# Ribosomal Silencing Factor RsfS: Reading a Nanobody Interface

The target is ribosomal silencing factor RsfS from an unclassified Sulfurovum. Residues in both chains are numbered sequentially as shown.

Target sequence: METKLELIKKILDEKKAEDIESVDLSNIDYIAQKVVIASSLGGKHTDALYIHLKEALREHGEKFVATDETEDWIVADLGDIMIHIMTPQYRKIYTIEKFLEELKQSKREFI

Starting nanobody sequence: EVQLVESGGGVVQPGGSLRLSCVASRINFSALTMAWYRQTPGNQRDWLATIRSDGTTDYADSVKGRFTVSRDNAKNTVYLQMNSLRPEDTALYYCRDLLSPYWGQGTLVTVSS

The predicted pose of the binder on its target:
Amino acid sequence: METKLELIKKILDEKKAEDIESVDLSNIDYIAQKVVIASSLGGKHTDALYIHLKEALREHGEKFVATDETEDWIVADLGDIMIHIMTPQYRKIYTIEKFLEELKQSKREFI
Amino acid sequence: EVQLVESGGGVVQPGGSLRLSCVASRINFSALTMAWYRQTPGNQRDWLATIRSDGTTDYADSVKGRFTVSRDNAKNTVYLQMNSLRPEDTALYYCRDLLSPYWGQGTLVTVSS
Repeated sequence: METKLELIKKILDEKKAEDIESVDLSNIDYIAQKVVIASSLGGKHTDALYIHLKEALREHGEKFVATDETEDWIVADLGDIMIHIMTPQYRKIYTIEKFLEELKQSKREFI
Repeated sequence: EVQLVESGGGVVQPGGSLRLSCVASRINFSALTMAWYRQTPGNQRDWLATIRSDGTTDYADSVKGRFTVSRDNAKNTVYLQMNSLRPEDTALYYCRDLLSPYWGQGTLVTVSS
């Protein structure tokens, strides 16, 4: 888990993705245990980030289960990790950070 | 895997109303943020509305004031109430867990006289 997550974040950082964040969702019984979100610089960069991730993960024996690919937003399901690559404009429009904060707060009920 | 089944589409006249339903097969539906999208031929799916687990909603400007999203967690169902329908609302309508790449088959809404 830590090795795969760190590999994903390392590749995204090396390929110049911005605002890379991850959220642990393991306590809410979601289909993925973690979500990684990163900003691309634009549509071609979004695709390039995805291709680099796909190739690097394949070299480590990992394969995406499902993807939804547009120029501005790619969602990729790695089974235990869900990866979002999106332009900053789309990231603000869809308010992903607010959703993730809500999920984090809901698991606080067990403190 | 998530399974999404949209329903409630049909043919309506301009100014009419429809209520769409989306049933999701998930273990913890109540924790999900659900979203509605629509798609016309040759185009990407357009986001319309989001409803978070606490019931907080957000809408695209094109539908704000006309469409209302709601949820019934006991039935694993999210709804889209569409009022004051226009011909440009004609599309295939989808729901989705905001964070996942999985889509249902959609439900067709046709607005014409």

The structures and the binding outcomes below all come from computation; none was measured in an experiment.

## CDR3 and the start of CDR1

The first design carries Arg26→Phe/Tyr102→Val, one mutation at the start of CDR1 and one late in CDR3. How does the pair fare against the starting nanobody?

It is predicted to bind far worse, so the starting nanobody remains the baseline. There, the binder's Arg26 lies against the target's Ile31, a loop residue. Tyr102 does more: it packs against Ile31, Ala66 and Asp77, and it hydrogen-bonds to Asp77. With both mutations, the model no longer places either residue reliably. Valine cannot form a side-chain hydrogen bond to Asp77, which may be part of the cost, but the two changes came together and their effects cannot be separated here.

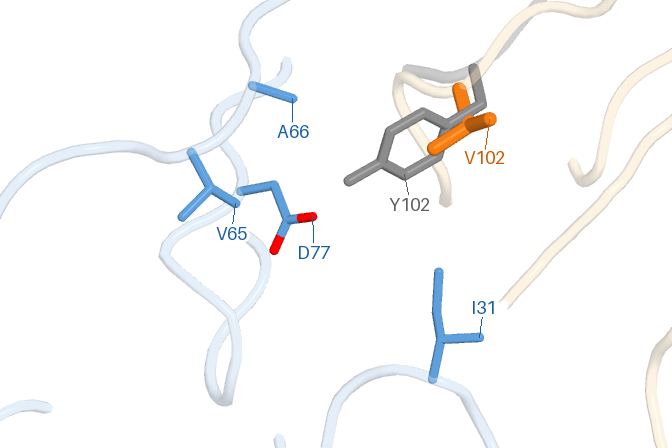
Close-up of Tyr102→Val near the target's Ile31, Val65, Ala66 and Asp77, with the old side chain in gray, the new one in orange and the target's residues in blue. Throughout, dashed lines are the polar contacts of just the one model drawn; the discussion ignores those that don't recur across predictions.

What if two neighbors in CDR3 change instead, Leu98→Ala/Ser100→Val?

This design ranks lower than the baseline, which again stays in place. Leu98 makes only light contact with the target's Trp73, His84, Tyr94 and Ile96, and Ala98 loses the touch on Tyr94. Val100, by contrast, packs against Ile31 and Met82, where Ser100 only grazed the surface. Elsewhere, the binder's Arg26, Gln44 and Arg52 lose their contacts with Ile31, Thr70 and Glu102. The smaller alanine probably fills less space, but this pair alone does not show which mutation matters.

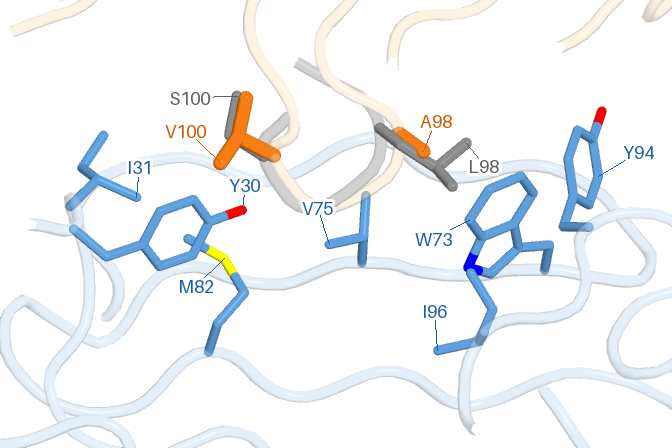
Close-up of Leu98→Ala and Ser100→Val near the target's Tyr30, Ile31, Trp73, Val75, Met82, Tyr94 and Ile96.

## CDR1 residue 31 and CDR3 residue 99

Ala31→Val adds a little greasy bulk in CDR1. Does it help?

Predicted affinity increases, and this design becomes the baseline. The contacts give no clear reason. Ala31 lightly touches the target's Ile28 and Leu103, while Val31 lightly touches Asp29 and Tyr30. Nearby, the binder's Ile27 now packs against the target's Ile31, but Arg26 and Tyr102 lose their packing on that same residue, and Arg52 loses its contact with Glu102.

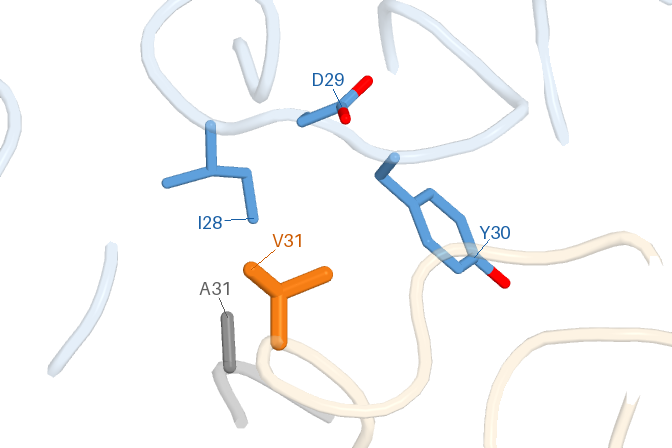
Close-up of Ala31→Val near the target's Ile28, Asp29 and Tyr30.

On that baseline, Leu99→Phe puts an aromatic ring in the middle of CDR3. What becomes of the contacts there?

The mutation is predicted to improve binding, and the baseline now carries Phe99 as well as Val31. Leu99 packed against the target's Tyr30 and Phe99. The binder's new Phe99 packs against Trp73, His84, Tyr94, Ile96 and the target's own Phe99. The backbone hydrogen bond from binder residue 99 to His84 is kept. A larger aromatic side chain plausibly suits a patch so rich in rings. The whole pose also shifts: Val31 reaches Leu103 and Ser106, and Ser53 hydrogen-bonds to Glu102, while Arg52 loses a salt bridge with Glu102. Not all of the gain need come from residue 99 itself.

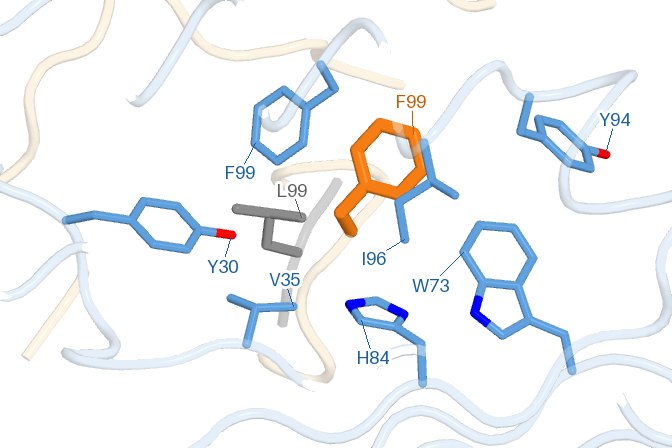
Close-up of Leu99→Phe near the target's Tyr30, Val35, Trp73, His84, Tyr94, Ile96 and Phe99.

## CDR2 residue 52 and the middle of CDR3

In CDR2, Arg52 now hydrogen-bonds to the target's Thr95 but sits close to Lys98, another positive charge. Would Arg52→Phe be an improvement?

By the score it is neither superior nor inferior, and the baseline is unchanged. Phe52 gives up the hydrogen bond and packs against the target's Tyr94 instead. One reading is that the new packing roughly repays the lost polar contact, which had an unfavorable charge beside it.

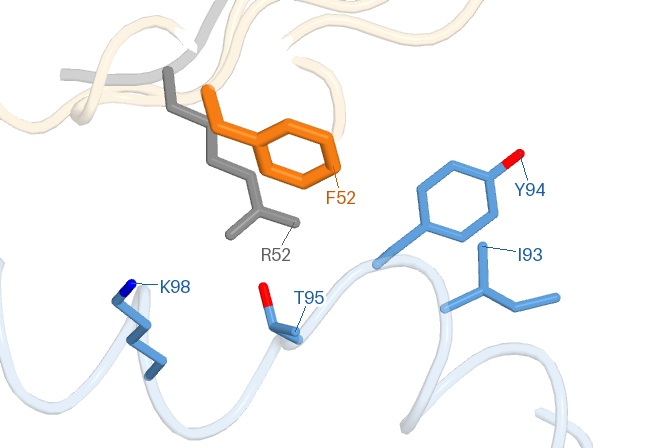
Close-up of Arg52→Phe near the target's Ile93, Tyr94, Thr95 and Lys98.

Ser100→Val appeared earlier with a partner. What does it do alone, on the current baseline?

Predicted affinity stays about the same, so the mutation is not carried forward. Ser100 only brushes Ile31, Val75 and Met82. Val100 packs against Ile31 and Met82, but Val31 loses its contact with Ser106, a possible offset. The result hints that Leu98→Ala was the costlier half of the earlier pair, though the baseline has changed since then.

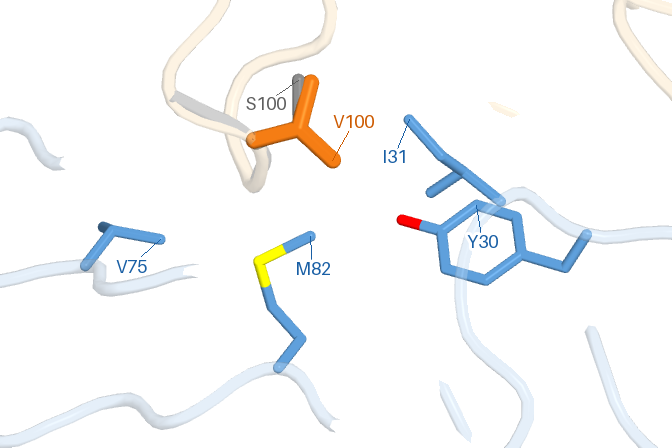
Close-up of Ser100→Val near the target's Tyr30, Ile31, Val75 and Met82.

Phe99→Gly removes the whole side chain from binder residue 99 but leaves the backbone. Is the backbone contact enough?

The mutation is predicted to impair binding severely, and the baseline keeps Phe99. Gly99 still makes the backbone hydrogen bond to His84, but all the packing against Trp73, His84, Tyr94, Ile96 and the target's Phe99 is gone. Pro101 gains a contact with Asp77, while Val31 loses Ser106. The likeliest reason for the drop is the loss of the aromatic side chain, since the hydrogen bond survives.

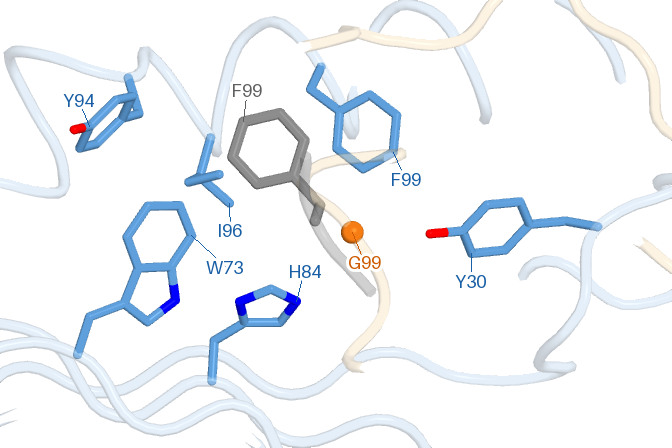
Close-up of Phe99→Gly near the target's Tyr30, Trp73, His84, Tyr94, Ile96 and Phe99.

Back in CDR2, Arg52→Asn swaps a long charged side chain for a short neutral one. Does the charge matter?

The design ranks level with the baseline, which stands. Asn52 only skims Thr95 and Lys98, so the hydrogen bond to Thr95 is lost, but so is the crowding of like charges at Lys98. Those effects may cancel. With phenylalanine and asparagine both neutral here, this position looks tolerant.

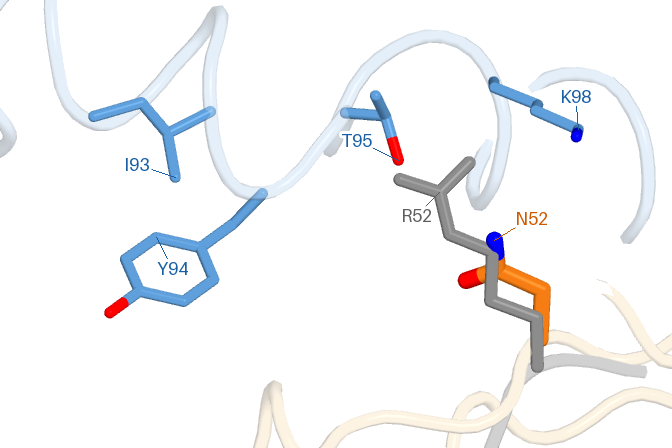
Close-up of Arg52→Asn near the target's Ile93, Tyr94, Thr95 and Lys98.

## CDR2 residue 53 and its neighbors

Ser53→Phe/Thr56→Tyr brings two aromatic side chains into CDR2. Do they find partners on the target?

The pair is predicted to bind better and becomes the baseline. Ser53 hydrogen-bonded to Glu102. Phe53 gives that up and packs against the target's Phe99 and Leu103, two greasy helix residues, which is a plausible source of the gain. Residue 56 has no steady target contact before or after, so any contribution from Tyr56 is not visible in the interface. Other contacts move too: Arg52 regains its salt bridge with Glu102, and Ile27 again packs against Ile31. Without the single mutations, the credit cannot be divided with certainty.

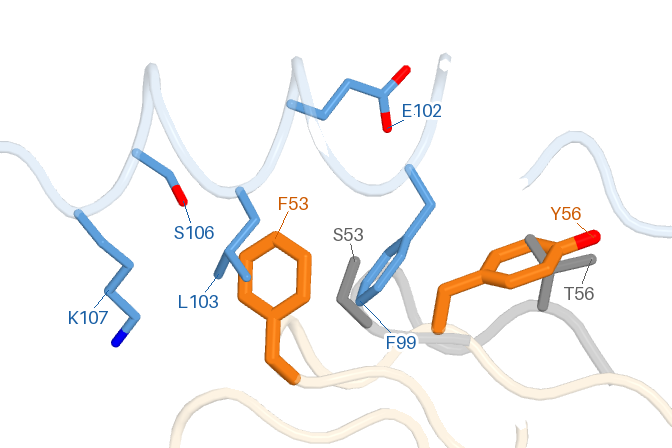
Close-up of Ser53→Phe and Thr56→Tyr near the target's Phe99, Glu102, Leu103, Ser106 and Lys107.

If phenylalanine can sit at binder residue 53, can a larger ring? The next design tests Phe53→Trp, together with Tyr102→Phe in CDR3.

It ranks far lower, and the baseline stays. Trp53 packs against Glu102, Leu103 and Ser106 but no longer against the target's Phe99. Phe102 keeps only Ala66, losing the packing on Ile31 and Asp77 and the hydrogen bond to Asp77. Removing tyrosine's hydroxyl rules out that side-chain hydrogen bond, a likely part of the penalty, although the share owed to Trp53 remains unknown.

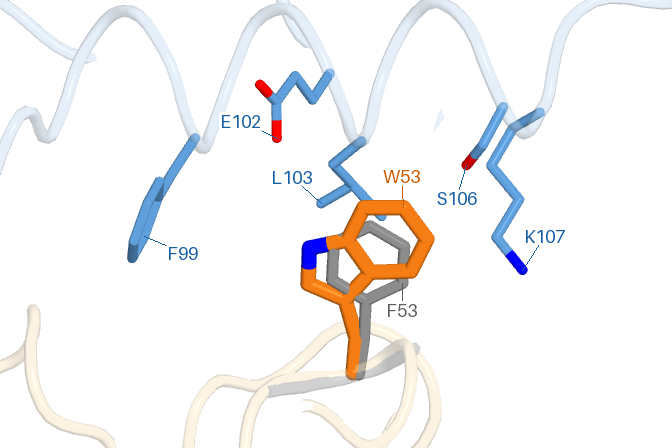
Close-up of Phe53→Trp near the target's Phe99, Glu102, Leu103, Ser106 and Lys107.

Phe53→Tyr keeps the ring and adds a hydroxyl. Does that change the picture?

Hardly: predicted affinity is essentially unchanged, and Phe53 is retained. Both side chains pack against the target's Phe99 and Leu103. The shared aromatic ring probably does the work, with no new hydrogen bond seen for the hydroxyl.

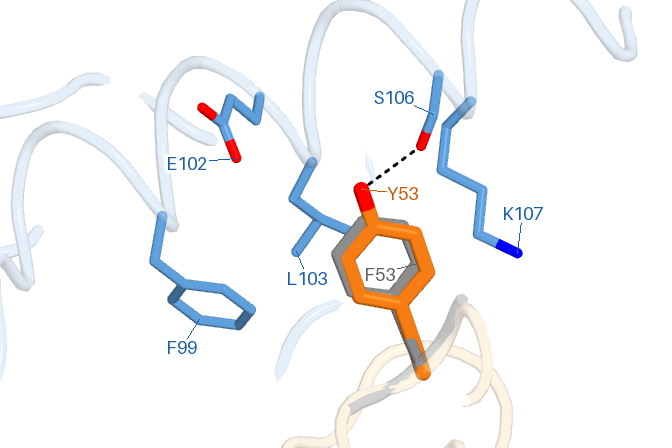
Close-up of Phe53→Tyr near the target's Phe99, Glu102, Leu103, Ser106 and Lys107.

Leu32, in CDR1, lightly touches the target's Tyr30. How much is lost with Leu32→Ser?

Nothing much, by prediction: the design scores on a par with the baseline, which is kept. Ser32 has no steady contact with the target, but Leu32 had little to lose. Around it, Leu98 gains packing on Trp73 and Trp103 gains packing on Asp68, while Tyr102 loses Ile31.

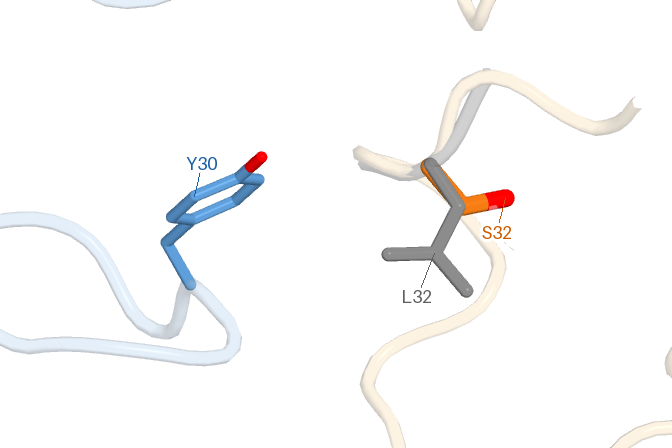
Close-up of Leu32→Ser near the target's Tyr30.

## CDR3 against the strands, and the CDR1–CDR2 side

Pro101 in CDR3 packs against six target residues: Ala66, Thr67, Asp68, Val75, Asp77 and Met82. Can another greasy residue replace it, as in Pro101→Ile?

The replacement is predicted to bind far worse, and Pro101 stays in the baseline. Ile101 keeps Ala66, Val75 and Asp77 but loses the other three. The pose shifts, and contacts from Ile27 and Asn28 to the target's loop disappear, even as Arg52 gains contacts at Ile93 and Tyr94. Greasiness alone does not seem sufficient; proline's compact, rigid shape may matter.

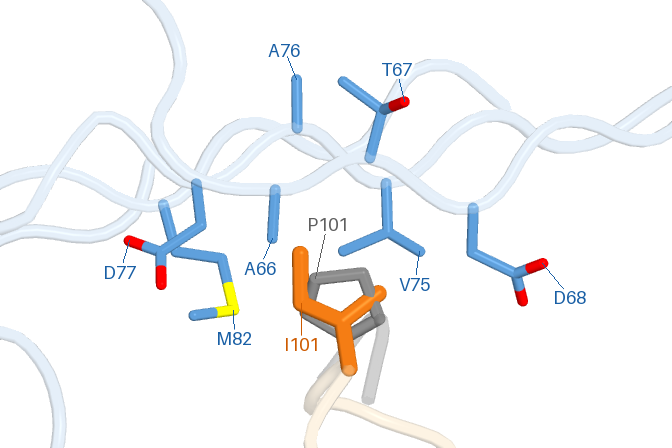
Close-up of Pro101→Ile near the target's Ala66, Thr67, Asp68, Val75, Ala76, Asp77 and Met82.

Leu32→Arg/Phe53→Arg adds two positive charges, one in CDR1 and one in CDR2. Can this side of the interface take them?

Predicted affinity decreases sharply, leaving the baseline as it was. Phe53 had packed against the target's Phe99 and Leu103; in the double mutant, neither arginine has a reliably modelled position. A charged side chain is a poor substitute for an aromatic one against greasy residues, which may explain some of the loss. Leu32→Ser was neutral, but that does not reveal what arginine does at residue 32.

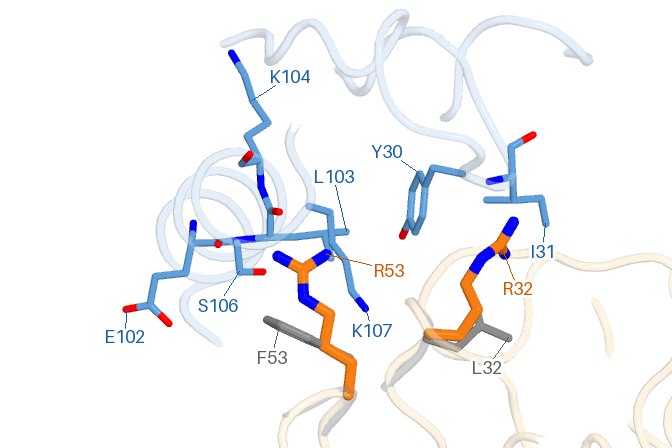
Close-up of Leu32→Arg and Phe53→Arg, laid onto the earlier design's pose, near the target's Tyr30, Ile31, Glu102, Leu103, Lys104, Ser106 and Lys107.

What about polar replacements in CDR3, with Pro101→Asp/Tyr102→Asn?

This design is far inferior by the score, and the baseline holds. The binder's Pro101 and Tyr102 both have broad contacts in the baseline, and the model cannot settle on a dependable placement for their replacements. Asp101 would bring negative charge to a region that already holds the target's Asp68 and Asp77, so repulsion is a reasonable suspicion. The pair cannot show how much each mutation costs.

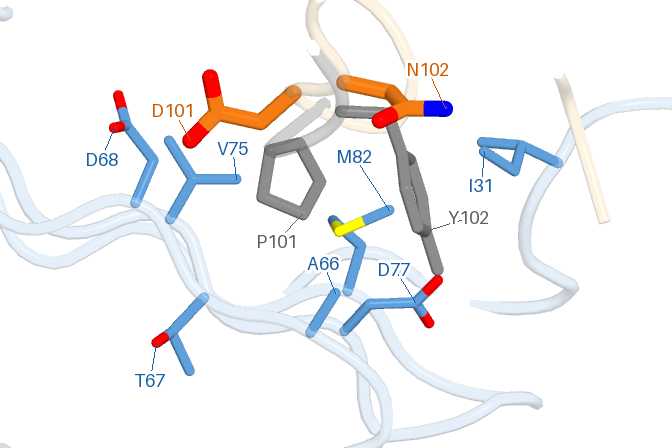
Close-up of Pro101→Asp and Tyr102→Asn, laid onto the earlier design's pose, near the target's Ile31, Ala66, Thr67, Asp68, Val75, Asp77 and Met82.

Valine was tolerated at binder residue 100. Is Ser100→Tyr tolerated too?

No: it is predicted to impair binding greatly, and Ser100 remains. Tyr100 packs against Ile31, but Tyr102 loses its own contact with that residue, and Trp103 loses a hydrogen bond to Asp68. The large side chain probably disturbs its neighbors for the sake of a single contact.

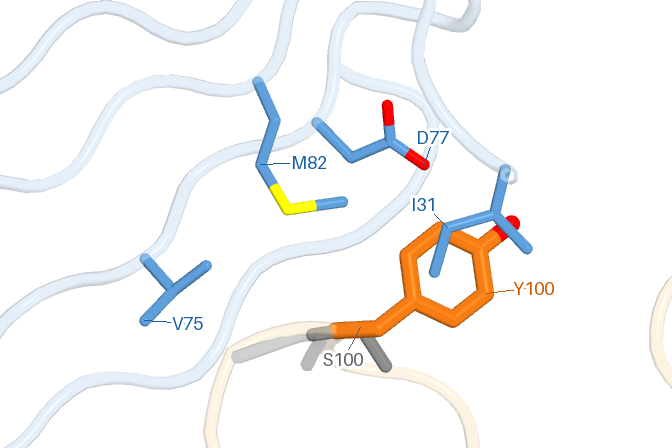
Close-up of Ser100→Tyr near the target's Ile31, Val75, Asp77 and Met82.

Finally, Tyr102→Gly tests binder residue 102 without a partner mutation. What is its side chain worth?

The design is predicted to bind worse, so the baseline is unchanged. Gly102 has no steady target contact: the packing on Ile31, Ala66 and Asp77 goes, along with the hydrogen bond to Asp77. Trp103 also loses its hydrogen bond to Asp68, while Asn28 gains one to Asp29. Losing the tyrosine side chain is the simplest explanation.

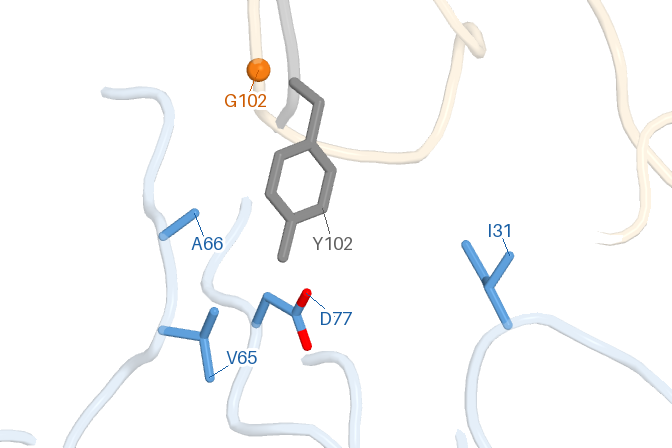
Close-up of Tyr102→Gly near the target's Ile31, Val65, Ala66 and Asp77.

## The whole interface

The best design overall is the baseline that emerged from Ser53→Phe/Thr56→Tyr. It differs from the starting nanobody by Ala31→Val, Ser53→Phe, Thr56→Tyr and Leu99→Phe, and is predicted to bind far better than that start.

Final nanobody sequence: EVQLVESGGGVVQPGGSLRLSCVASRINFSVLTMAWYRQTPGNQRDWLATIRFDGYTDYADSVKGRFTVSRDNAKNTVYLQMNSLRPEDTALYYCRDLFSPYWGQGTLVTVSS

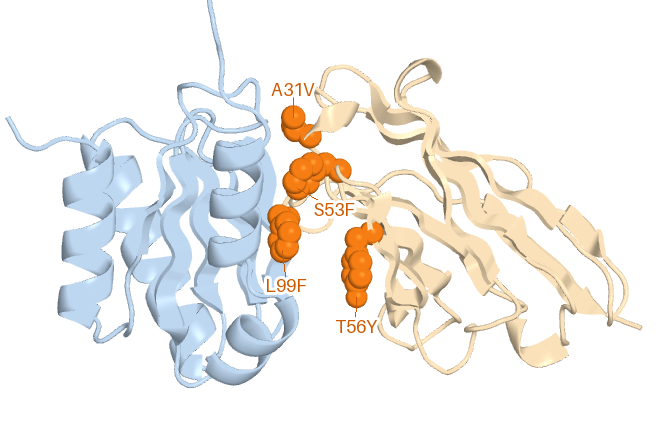
The whole final complex, with the target in pale blue, the binder in pale orange and the side chains that differ from the start shown as orange spheres.

## What this target wants from a binder

The predictions favor an aromatic side chain at binder residue 99, set among the target's Trp73, His84, Ile96 and Phe99. Phenylalanine outranks leucine there, and glycine is far worse.

At binder residue 53, they favor phenylalanine or tyrosine against the target's Phe99 and Leu103. Tryptophan and arginine appear only in poor pairs, so they are doubtful rather than excluded.

In CDR3, the predictions favor keeping Pro101 and Tyr102. Isoleucine fails at 101. At 102, glycine alone is worse, and every pair that replaces the tyrosine ranks far lower. Residue 100 should stay small: serine and valine are fine, tyrosine is not. Leu98 is best kept, though alanine was tested only in a pair.

In CDR1, valine is favored over alanine at residue 31, for reasons the contacts leave unclear. Residue 32 accepts serine, and residue 52 in CDR2 accepts arginine, phenylalanine or asparagine, so both offer room for other design needs.

Arg96 forms a salt bridge with Asp68 in the final model. It was never varied, so its importance is untested, but a positive charge suits that spot. Above all, avoid adding negative charge beside Asp68 and Asp77, or giving up aromatic packing on the greasy patches.